# A nanobody against a Kordia glycoside hydrolase domain

The starting design is a nanobody (VHH) that sits against strands and loops of a glycoside hydrolase family 13 N-terminal domain-containing protein from Kordia. The structures are models, so every effect on binding is a prediction.

Target: MKQLKIIVATLVLFSIASCVQETHEKSITFKVDMNAIDNAQNVGMKGNFTNPSWQKMIPLTDENNDGIYEVTIRRKTASNAIQFKFVNQNEHYELRDQPNRSLKLEYKPQTITYETIFDVKEATITTK

Starting nanobody: EVQLVESGGGLVQAGGSLRLSCVASGISSNLGYMAWYRQPPGNERDWVATIFFEYKRYADSVKGRFTVSRDNAKNTLYLQMNSLEPEDTATYYCWDRSRRIWGQGTLVTVSS

Structure prediction before any mutation:
Amino acid sequence: MKQLKIIVATLVLFSIASCVQETHEKSITFKVDMNAIDNAQNVGMKGNFTNPSWQKMIPLTDENNDGIYEVTIRRKTASNAIQFKFVNQNEHYELRDQPNRSLKLEYKPQTITYETIFDVKEATITTK
Amino acid sequence: EVQLVESGGGLVQAGGSLRLSCVASGISSNLGYMAWYRQPPGNERDWVATIFFEYKRYADSVKGRFTVSRDNAKNTLYLQMNSLEPEDTATYYCWDRSRRIWGQGTLVTVSS
Repeated sequence: MKQLKIIVATLVLFSIASCVQETHEKSITFKVDMNAIDNAQNVGMKGNFTNPSWQKMIPLTDENNDGIYEVTIRRKTASNAIQFKFVNQNEHYELRDQPNRSLKLEYKPQTITYETIFDVKEATITTK
Repeated sequence: EVQLVESGGGLVQAGGSLRLSCVASGISSNLGYMAWYRQPPGNERDWVATIFFEYKRYADSVKGRFTVSRDNAKNTLYLQMNSLEPEDTATYYCWDRSRRIWGQGTLVTVSS
């Protein structure tokens, strides 16, 4: 009975250690076209990768004055996807009653551009 | 090198129509995320229309009068402008959003 308990504990320890994955740096540029939106202000995004999750708004800015709001986010992660939505006026979510946006991530360093229109589920994704 | 060249601008009377073209060179057939902007004399550049996948979006000032379209086989973006008004006078630019490339512009003058 003691020898069986030791063997089981050893196997559990090996299993825990073998589940640790390396993190990889992601550089993701998000671009959302707000041109068709009345009163675009305090434009941002929330997602499962924010801290706190879905509560902290990451602001997007329109520095080019072309109605396209942008942010570049750099994170080290082992995640295989992120989920998010854009918001207007701090908390008015896009895509009402529709699924969150999802961006698949690969297990390697990536530079990604995600481009879309507010309230349009389709996006153009470019990976370098 | 990728380039955008607009054409089809000119002088037209109020109430008239023009069709602008924007030909893209040096790219594949995918013009997926394109827009038209215009710059009236002495003013800032204003958004006019966007085409993205099957979606088309228009500024309120041009809804019902302008139509954006594209022909991917010809790498060409179009703007059909109907019921033109003097306030539509501007230099019109096409914009490839994904590649961040502006065209050179084509001048549209609408006389009353």

Numbering runs sequentially along each chain, without an antibody scheme. The nanobody's CDR2 aromatics, Phe52, Phe53 and Tyr55, cover the target from Thr116 to Ala123. Tyr33 in CDR1 meets the target's Asp33, CDR3 faces its Lys31, Ile68, Glu70 and Glu115, and framework residues Tyr37 and Trp47 reach its Asp66 and Ala36, respectively.

Substitutions are always in the nanobody, and each mutant is built on and compared with the parent, the best design so far.

## The CDR2 aromatics and CDR3 arginines

The first mutant, p.Phe52Asp, replaces a ring that rests against the target's Thr116, Ile117, Val120, Glu122 and Ala123. Predicted binding is weaker, and the complex cannot be placed reliably. A carboxylate probably suits neither this largely nonpolar patch nor the nearby Glu122.

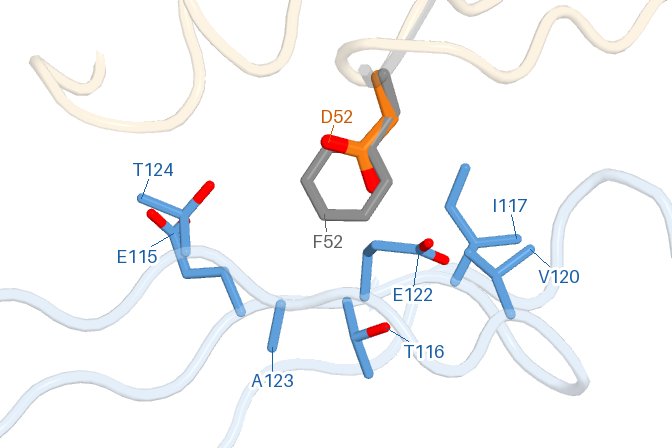
p.Phe52Asp overlaid on the parent's pose near Ile117, Val120 and Glu122, with the old side chain gray, the new one orange and target residues blue. The close-ups each come from a single predicted structure, whose polar contacts are dashed; some don't hold up in repeat predictions, and the text doesn't count them.

In p.Phe53Arg + p.Arg97Tyr + p.Arg100Tyr, the original Phe53 touches the target's Glu122 and Ala123. Arg97 contacts Ile68 and forms a salt bridge with Glu115, Arg100 forms one with Glu70, and both lie near the target's positive Lys31. The combination weakens predicted binding. Its pose is uncertain, and no single substitution can be blamed.

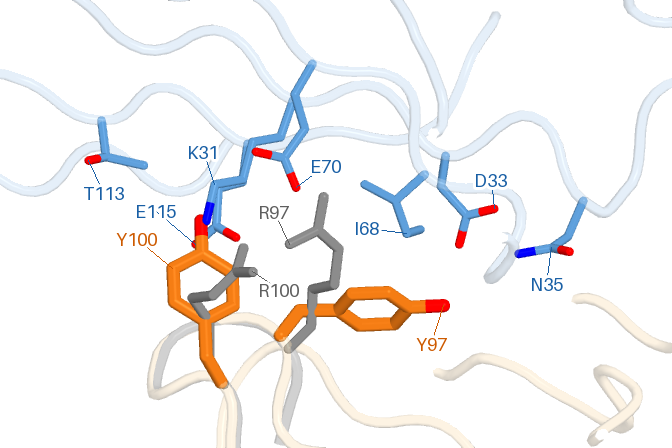
p.Arg97Tyr and p.Arg100Tyr overlaid on the parent's pose, near the target's Lys31, Ile68, Glu70 and Glu115.

Next, p.Tyr33Arg + p.Phe52Leu + p.Tyr55Leu exchanges Phe52 along with both flanking tyrosines. Tyr33 hydrogen-bonds to the target's Asp33 and leans on Ile117, while Tyr55 hydrogen-bonds to Glu122 and covers Val120. Predicted binding is weaker, with no dependable pose. Losing so much aromatic surface at once is a plausible cause.

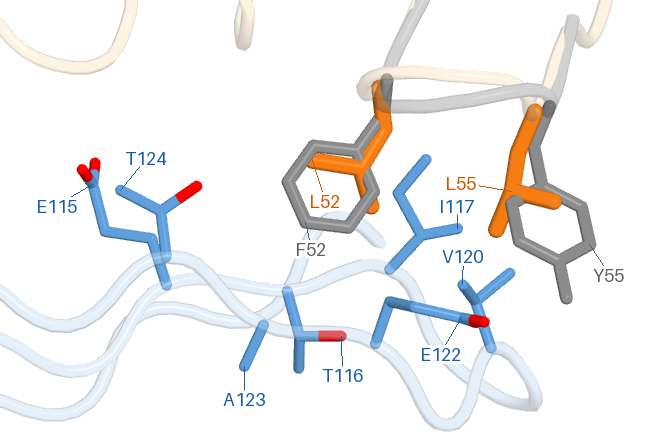
p.Phe52Leu and p.Tyr55Leu overlaid on the parent's pose, beside the target's Ile117, Val120 and Glu122.

With p.Phe52Ala, the side chain over the target's Ile117 and Val120 shrinks to a methyl group. This gives weaker predicted binding and an unresolved placement. Alanine adds no charge, which suggests that losing the ring is costly in itself.

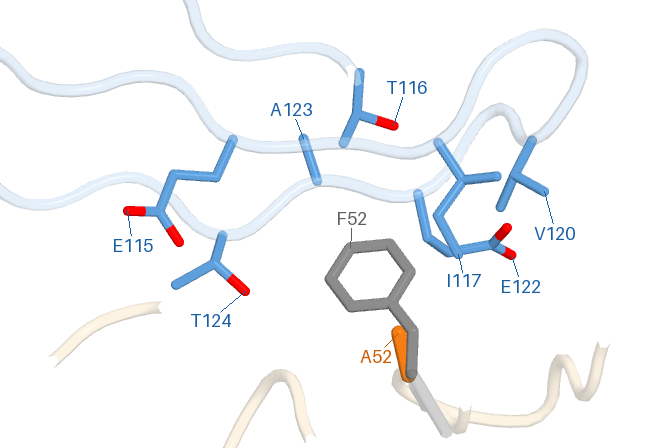
p.Phe52Ala beside the target's Thr116, Ile117, Val120 and Ala123.

The mutant p.Arg100Leu removes both the salt bridge to the target's Glu70 and the like charge near Lys31. Predicted binding is about the same, so the parent stays. Leu100 makes no lasting contact, and the lost attraction and repulsion may roughly cancel. Elsewhere, Tyr55 trades the target's Glu122 for Ile117, and Arg57 takes over from Trp47 at Asn35.

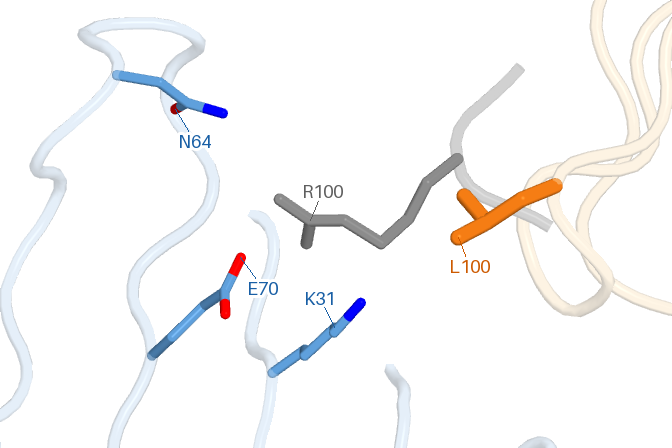
p.Arg100Leu with the target's Lys31, Asn64 and Glu70.

## CDR1 and the surface around the target's Ile68

In CDR1, p.Asn30Asp changes a residue that has no steady partner on the target. Predicted binding is stronger, and this mutant becomes the parent. Asp30 has no steady partner either, so the contacts leave the gain unexplained.

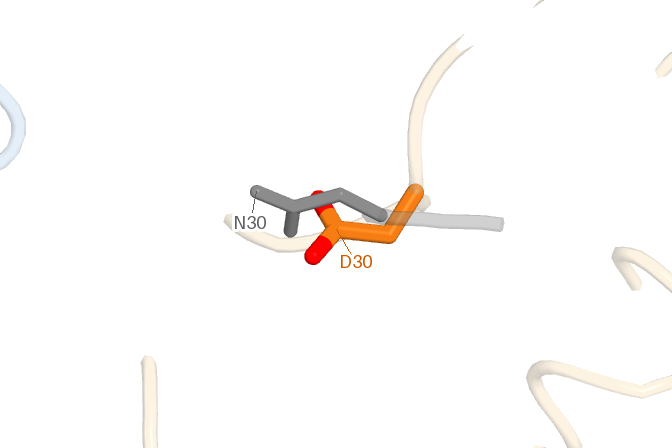
p.Asn30Asp, with no target residue close enough to draw.

Then comes p.Arg97Leu. In this parent, Arg97 lies against the target's Ile68 and near Lys31, without the earlier salt bridge to Glu115. Predicted binding comes out stronger, and Leu97 is carried forward alongside Asp30. Leucine keeps the Ile68 contact, so the likely benefit is nonpolar packing without a positive charge beside the lysine.

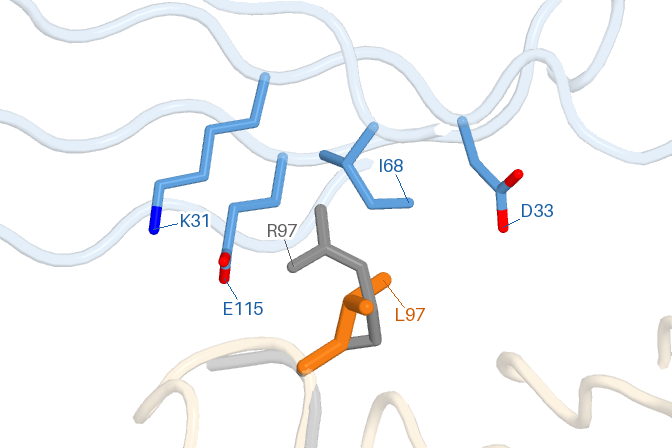
p.Arg97Leu among the target's Lys31, Asp33, Ile68 and Glu115.

At the same position, p.Leu97Tyr swaps the leucine touching the target's Ile68 for an aromatic ring. The result is weaker predicted binding. Tyr97 still reaches Ile68, but the nanobody's Tyr33 stops packing against Asp33 and Ser98 loses its hydrogen bond to Glu115. The larger side chain may be displacing its neighbors.

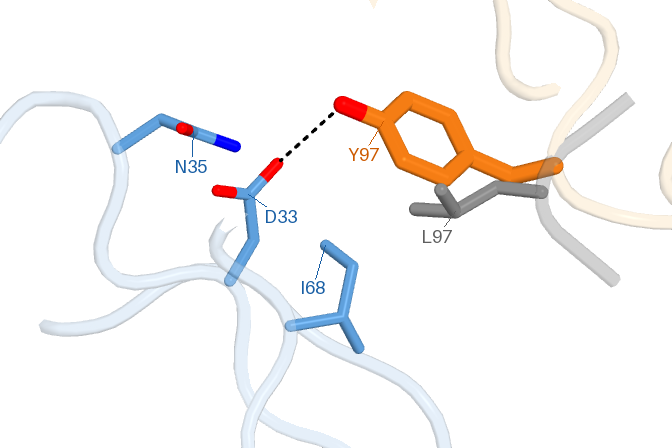
p.Leu97Tyr near the target's Asp33, Asn35 and Ile68.

## The target's strand and loop from Glu115 to Ala123

The substitution p.Phe52Asp returns on the current parent, where the ring still spans the target's patch from Thr116 to Ala123. Predicted binding is far weaker, and no trustworthy pose emerges. The same mismatch between a small charged group and a nonpolar surface presumably applies.

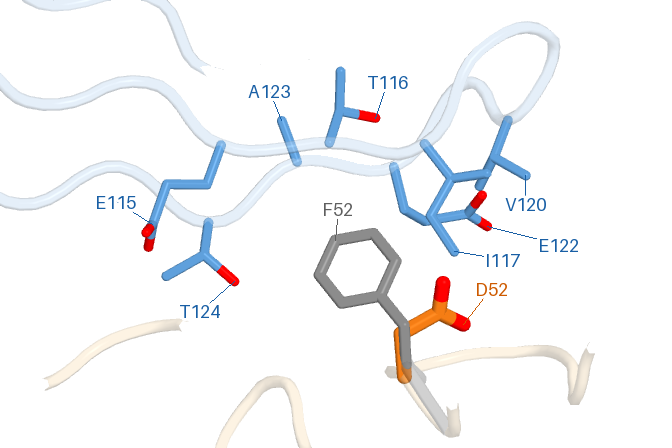
p.Phe52Asp overlaid on the parent's pose, by the target's Ile117, Val120, Glu122 and Ala123.

In CDR3, p.Ser98Leu replaces a serine that hydrogen-bonds to the target's Glu115. Predicted binding weakens. Leu98 touches Glu115 but cannot donate a side-chain hydrogen bond, which probably makes it a poorer neighbor for a carboxylate.

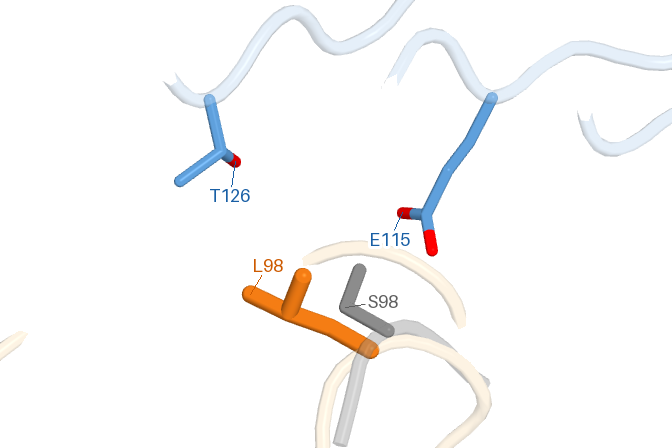
p.Ser98Leu with the target's Glu115 and Thr126.

The mutant p.Tyr33Thr shortens the residue that hydrogen-bonds to the target's Asp33 and rests on both Asp33 and Ile117. Here predicted binding is weaker. Thr33 holds no steady contact: it still has a hydroxyl, but apparently lacks the reach to use it.

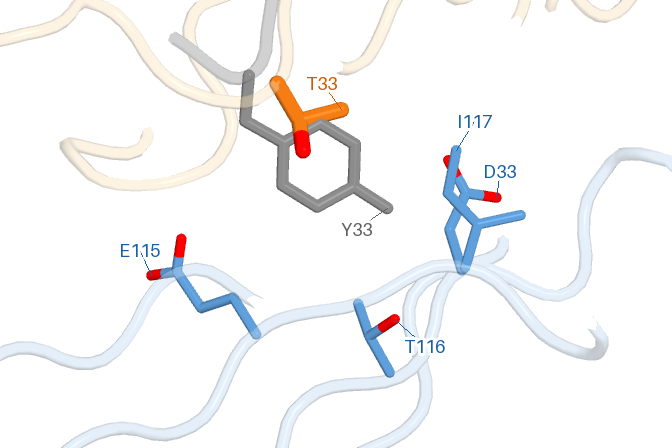
p.Tyr33Thr facing the target's Asp33, Glu115, Thr116 and Ile117.

Nearby, p.Thr50Leu enlarges a CDR2 residue that only grazes the target's Asp33 and Ile117. Weaker predicted binding follows, even though Leu50 now sits against Ile117. The added contact does not explain the loss, though crowding near the charged Asp33 is one possibility.

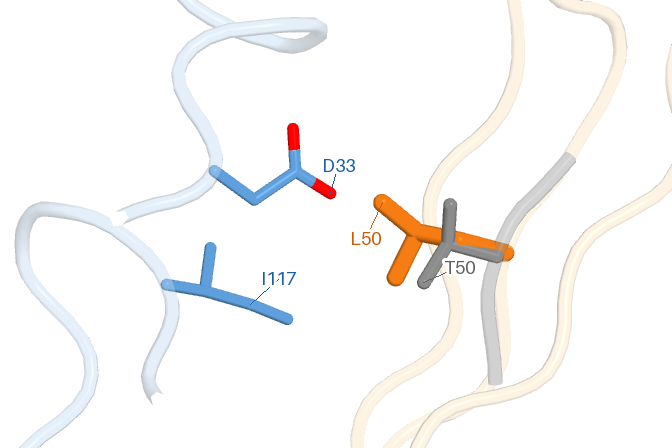
p.Thr50Leu beside the target's Asp33 and Ile117.

The combination p.Tyr33Asn + p.Thr50Tyr + p.Tyr55Lys alters Tyr33 and Thr50, both by the target's Asp33 and Ile117, and Tyr55 at Val120 and Glu122. Predicted binding is much weaker, and the placement is unreliable. Lysine might be expected to complement Glu122, but any such benefit fails to rescue this set, whose individual effects cannot be separated.

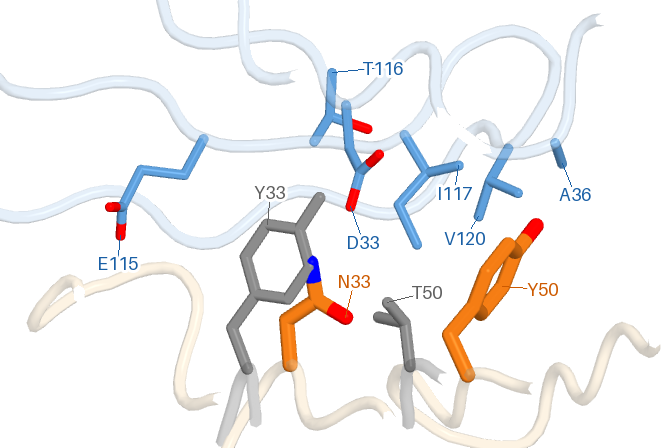
p.Tyr33Asn and p.Thr50Tyr near the target's Asp33, Ala36, Ile117 and Val120.

In p.Phe52Trp + p.Tyr55Ser + p.Ser98Ala, the ring over the target's Ile117 grows, while the hydrogen-bond partners of Glu122 and Glu115 shrink. This leaves predicted binding far weaker, without a convincing pose. Tryptophan may be too bulky, but the other substitutions could account for the loss on their own.

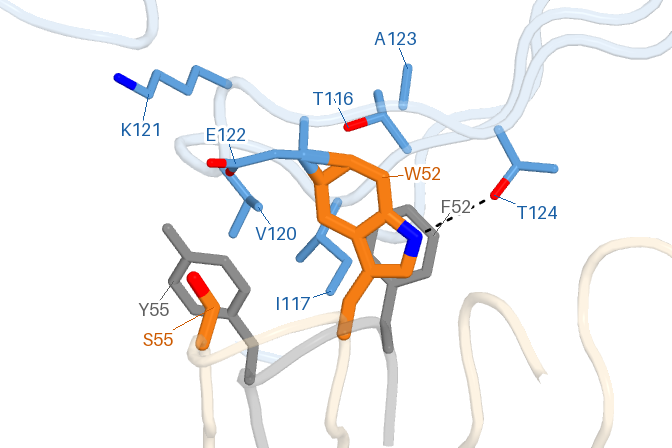
p.Phe52Trp and p.Tyr55Ser along the target's Ile117, Val120, Glu122 and Ala123.

On its own, p.Tyr55His changes the ring that covers the target's Val120 and hydrogen-bonds to Glu122. Predicted binding becomes much weaker, and the model settles on no clear arrangement. Histidine is shorter and more polar, so it probably cannot reproduce tyrosine's coverage and reach.

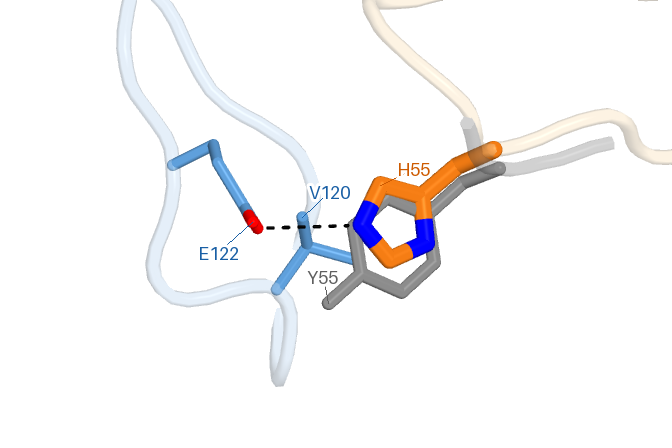
p.Tyr55His with the target's Val120 and Glu122.

With p.Phe52Ile, a branched hydrophobic side chain replaces the ring against the target's Thr116, Ile117, Val120, Glu122 and Ala123. Predicted binding is far weaker and the pose doubtful. Taken with alanine and aspartate, this suggests that the site needs phenylalanine's size and flat shape as well as its hydrophobicity.

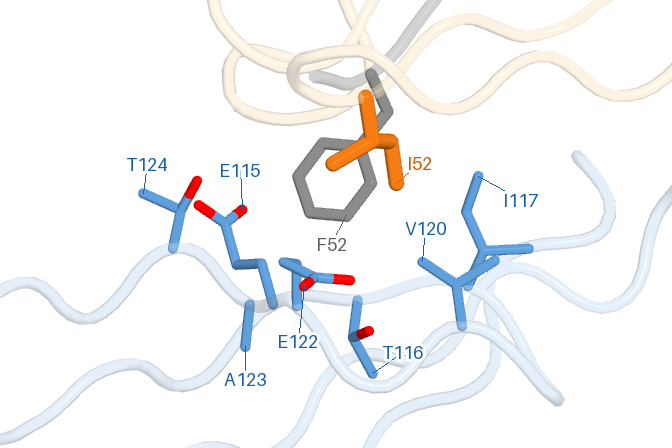
p.Phe52Ile facing the target's Thr116, Ile117, Val120 and Ala123.

## Across the three CDRs

The mutant p.Gly32Ile + p.Arg57Lys + p.Arg100Asn changes one residue in each loop. Gly32 has no stable contact, and Arg57 rests on the target's Ala36. Arg100, still near Lys31, forms salt bridges with Asp66 and Glu70 in this parent. Predicted binding is far stronger, and all three substitutions carry forward.

Ile32 just brushes the target's Thr124, Lys57 keeps the Ala36 contact, and Asn100 has no steady partner. The nanobody's Phe53 gains Thr124, while its Tyr33 stops packing against Asp33 and Ile117 but keeps its hydrogen bond. Replacing a flexible glycine may steady CDR1 and shift the fit. However, none of these substitutions is tested alone, and the contacts do not explain so large a gain.

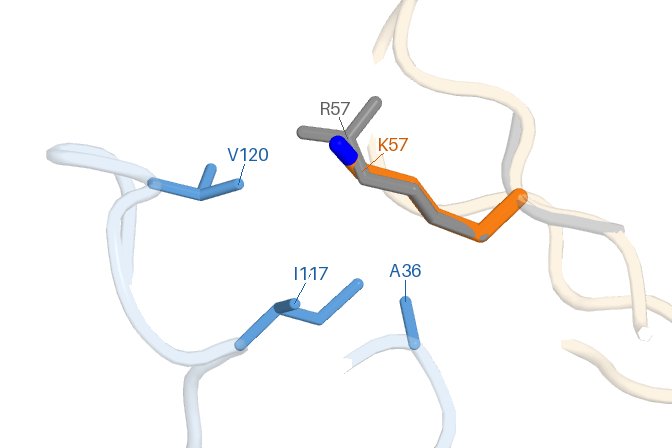
p.Arg57Lys near the target's Ala36, Ile117 and Val120.

In p.Tyr33Ile + p.Phe53Asn + p.Leu97Tyr, the outgoing Tyr33 hydrogen-bonds to the target's Asp33 and touches Glu115. Phe53 covers Glu122, Ala123 and Thr124, and Leu97 meets Ile68. Predicted binding is much weaker.

Ile33 touches the target's Thr116, and Asn53 only skims Glu122. Tyr97 hydrogen-bonds to the backbone of Lys31 and Thr116 and contacts Lys31, Asp33, Ile68 and Glu115. Meanwhile, the nanobody's Tyr37 loses its packing against Asp66, Glu44 its hydrogen bond to Asn65, and Phe52 its contact with Thr116. The new interactions seem to come at the expense of the wider fit.

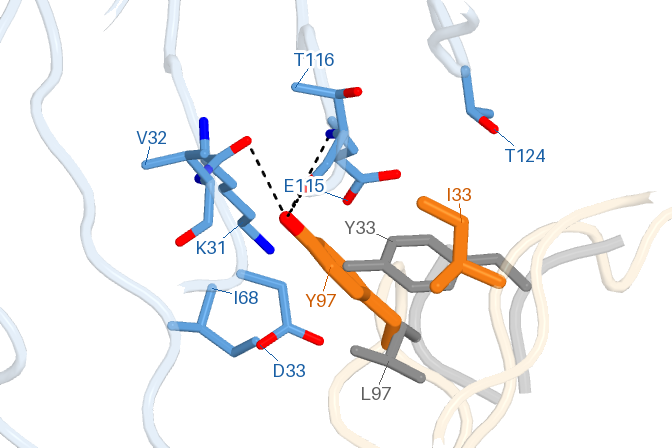
p.Leu97Tyr and p.Tyr33Ile among the target's Lys31, Asp33, Ile68, Glu115 and Thr116.

## The whole interface

The best design is p.Asn30Asp + p.Gly32Ile + p.Arg57Lys + p.Arg97Leu + p.Arg100Asn. Its predicted binding is far stronger than that of the starting nanobody, and its interface is modeled with confidence.

Final nanobody: EVQLVESGGGLVQAGGSLRLSCVASGISSDLIYMAWYRQPPGNERDWVATIFFEYKKYADSVKGRFTVSRDNAKNTLYLQMNSLEPEDTATYYCWDLSRNIWGQGTLVTVSS

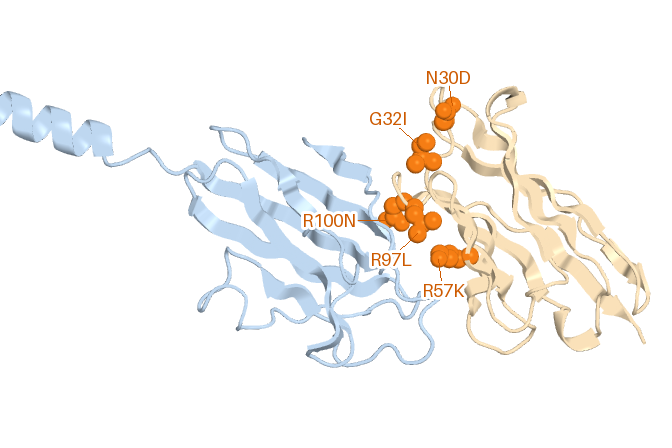
The final complex, with the target pale blue, the nanobody pale orange and side chains that differ from the start as orange spheres.

The predictions favor an aromatic core on the nanobody: Phe52 over the target's Thr116 to Ala123 patch, Tyr55 at Val120 and Glu122, and Tyr33 reaching Asp33. Phe53 extends the coverage to Thr124, though it is never changed alone. At position 97, facing the target's Ile68 and Lys31, they favor a neutral, medium-sized hydrophobe such as leucine. The nanobody's Tyr37, Glu44, Trp47 and Trp95 also contact the target's Asn35, Ala36, Asn65, Asp66 and Ile68 between them, but their importance is untested.

Asp30 helps for unclear reasons, and Ile32, Lys57 and Asn100 are supported only as a set. The salt bridges from position 100 appear dispensable. Serine is preferred to leucine at 98, although its hydrogen bond is not seen in the final model.

The predictions argue against smaller or charged side chains at 52, shorter replacements for the tyrosines at 33 and 55, leucine at 50, and arginine or tyrosine at 97. They favor keeping the aromatic fit intact over adding contacts that disturb it.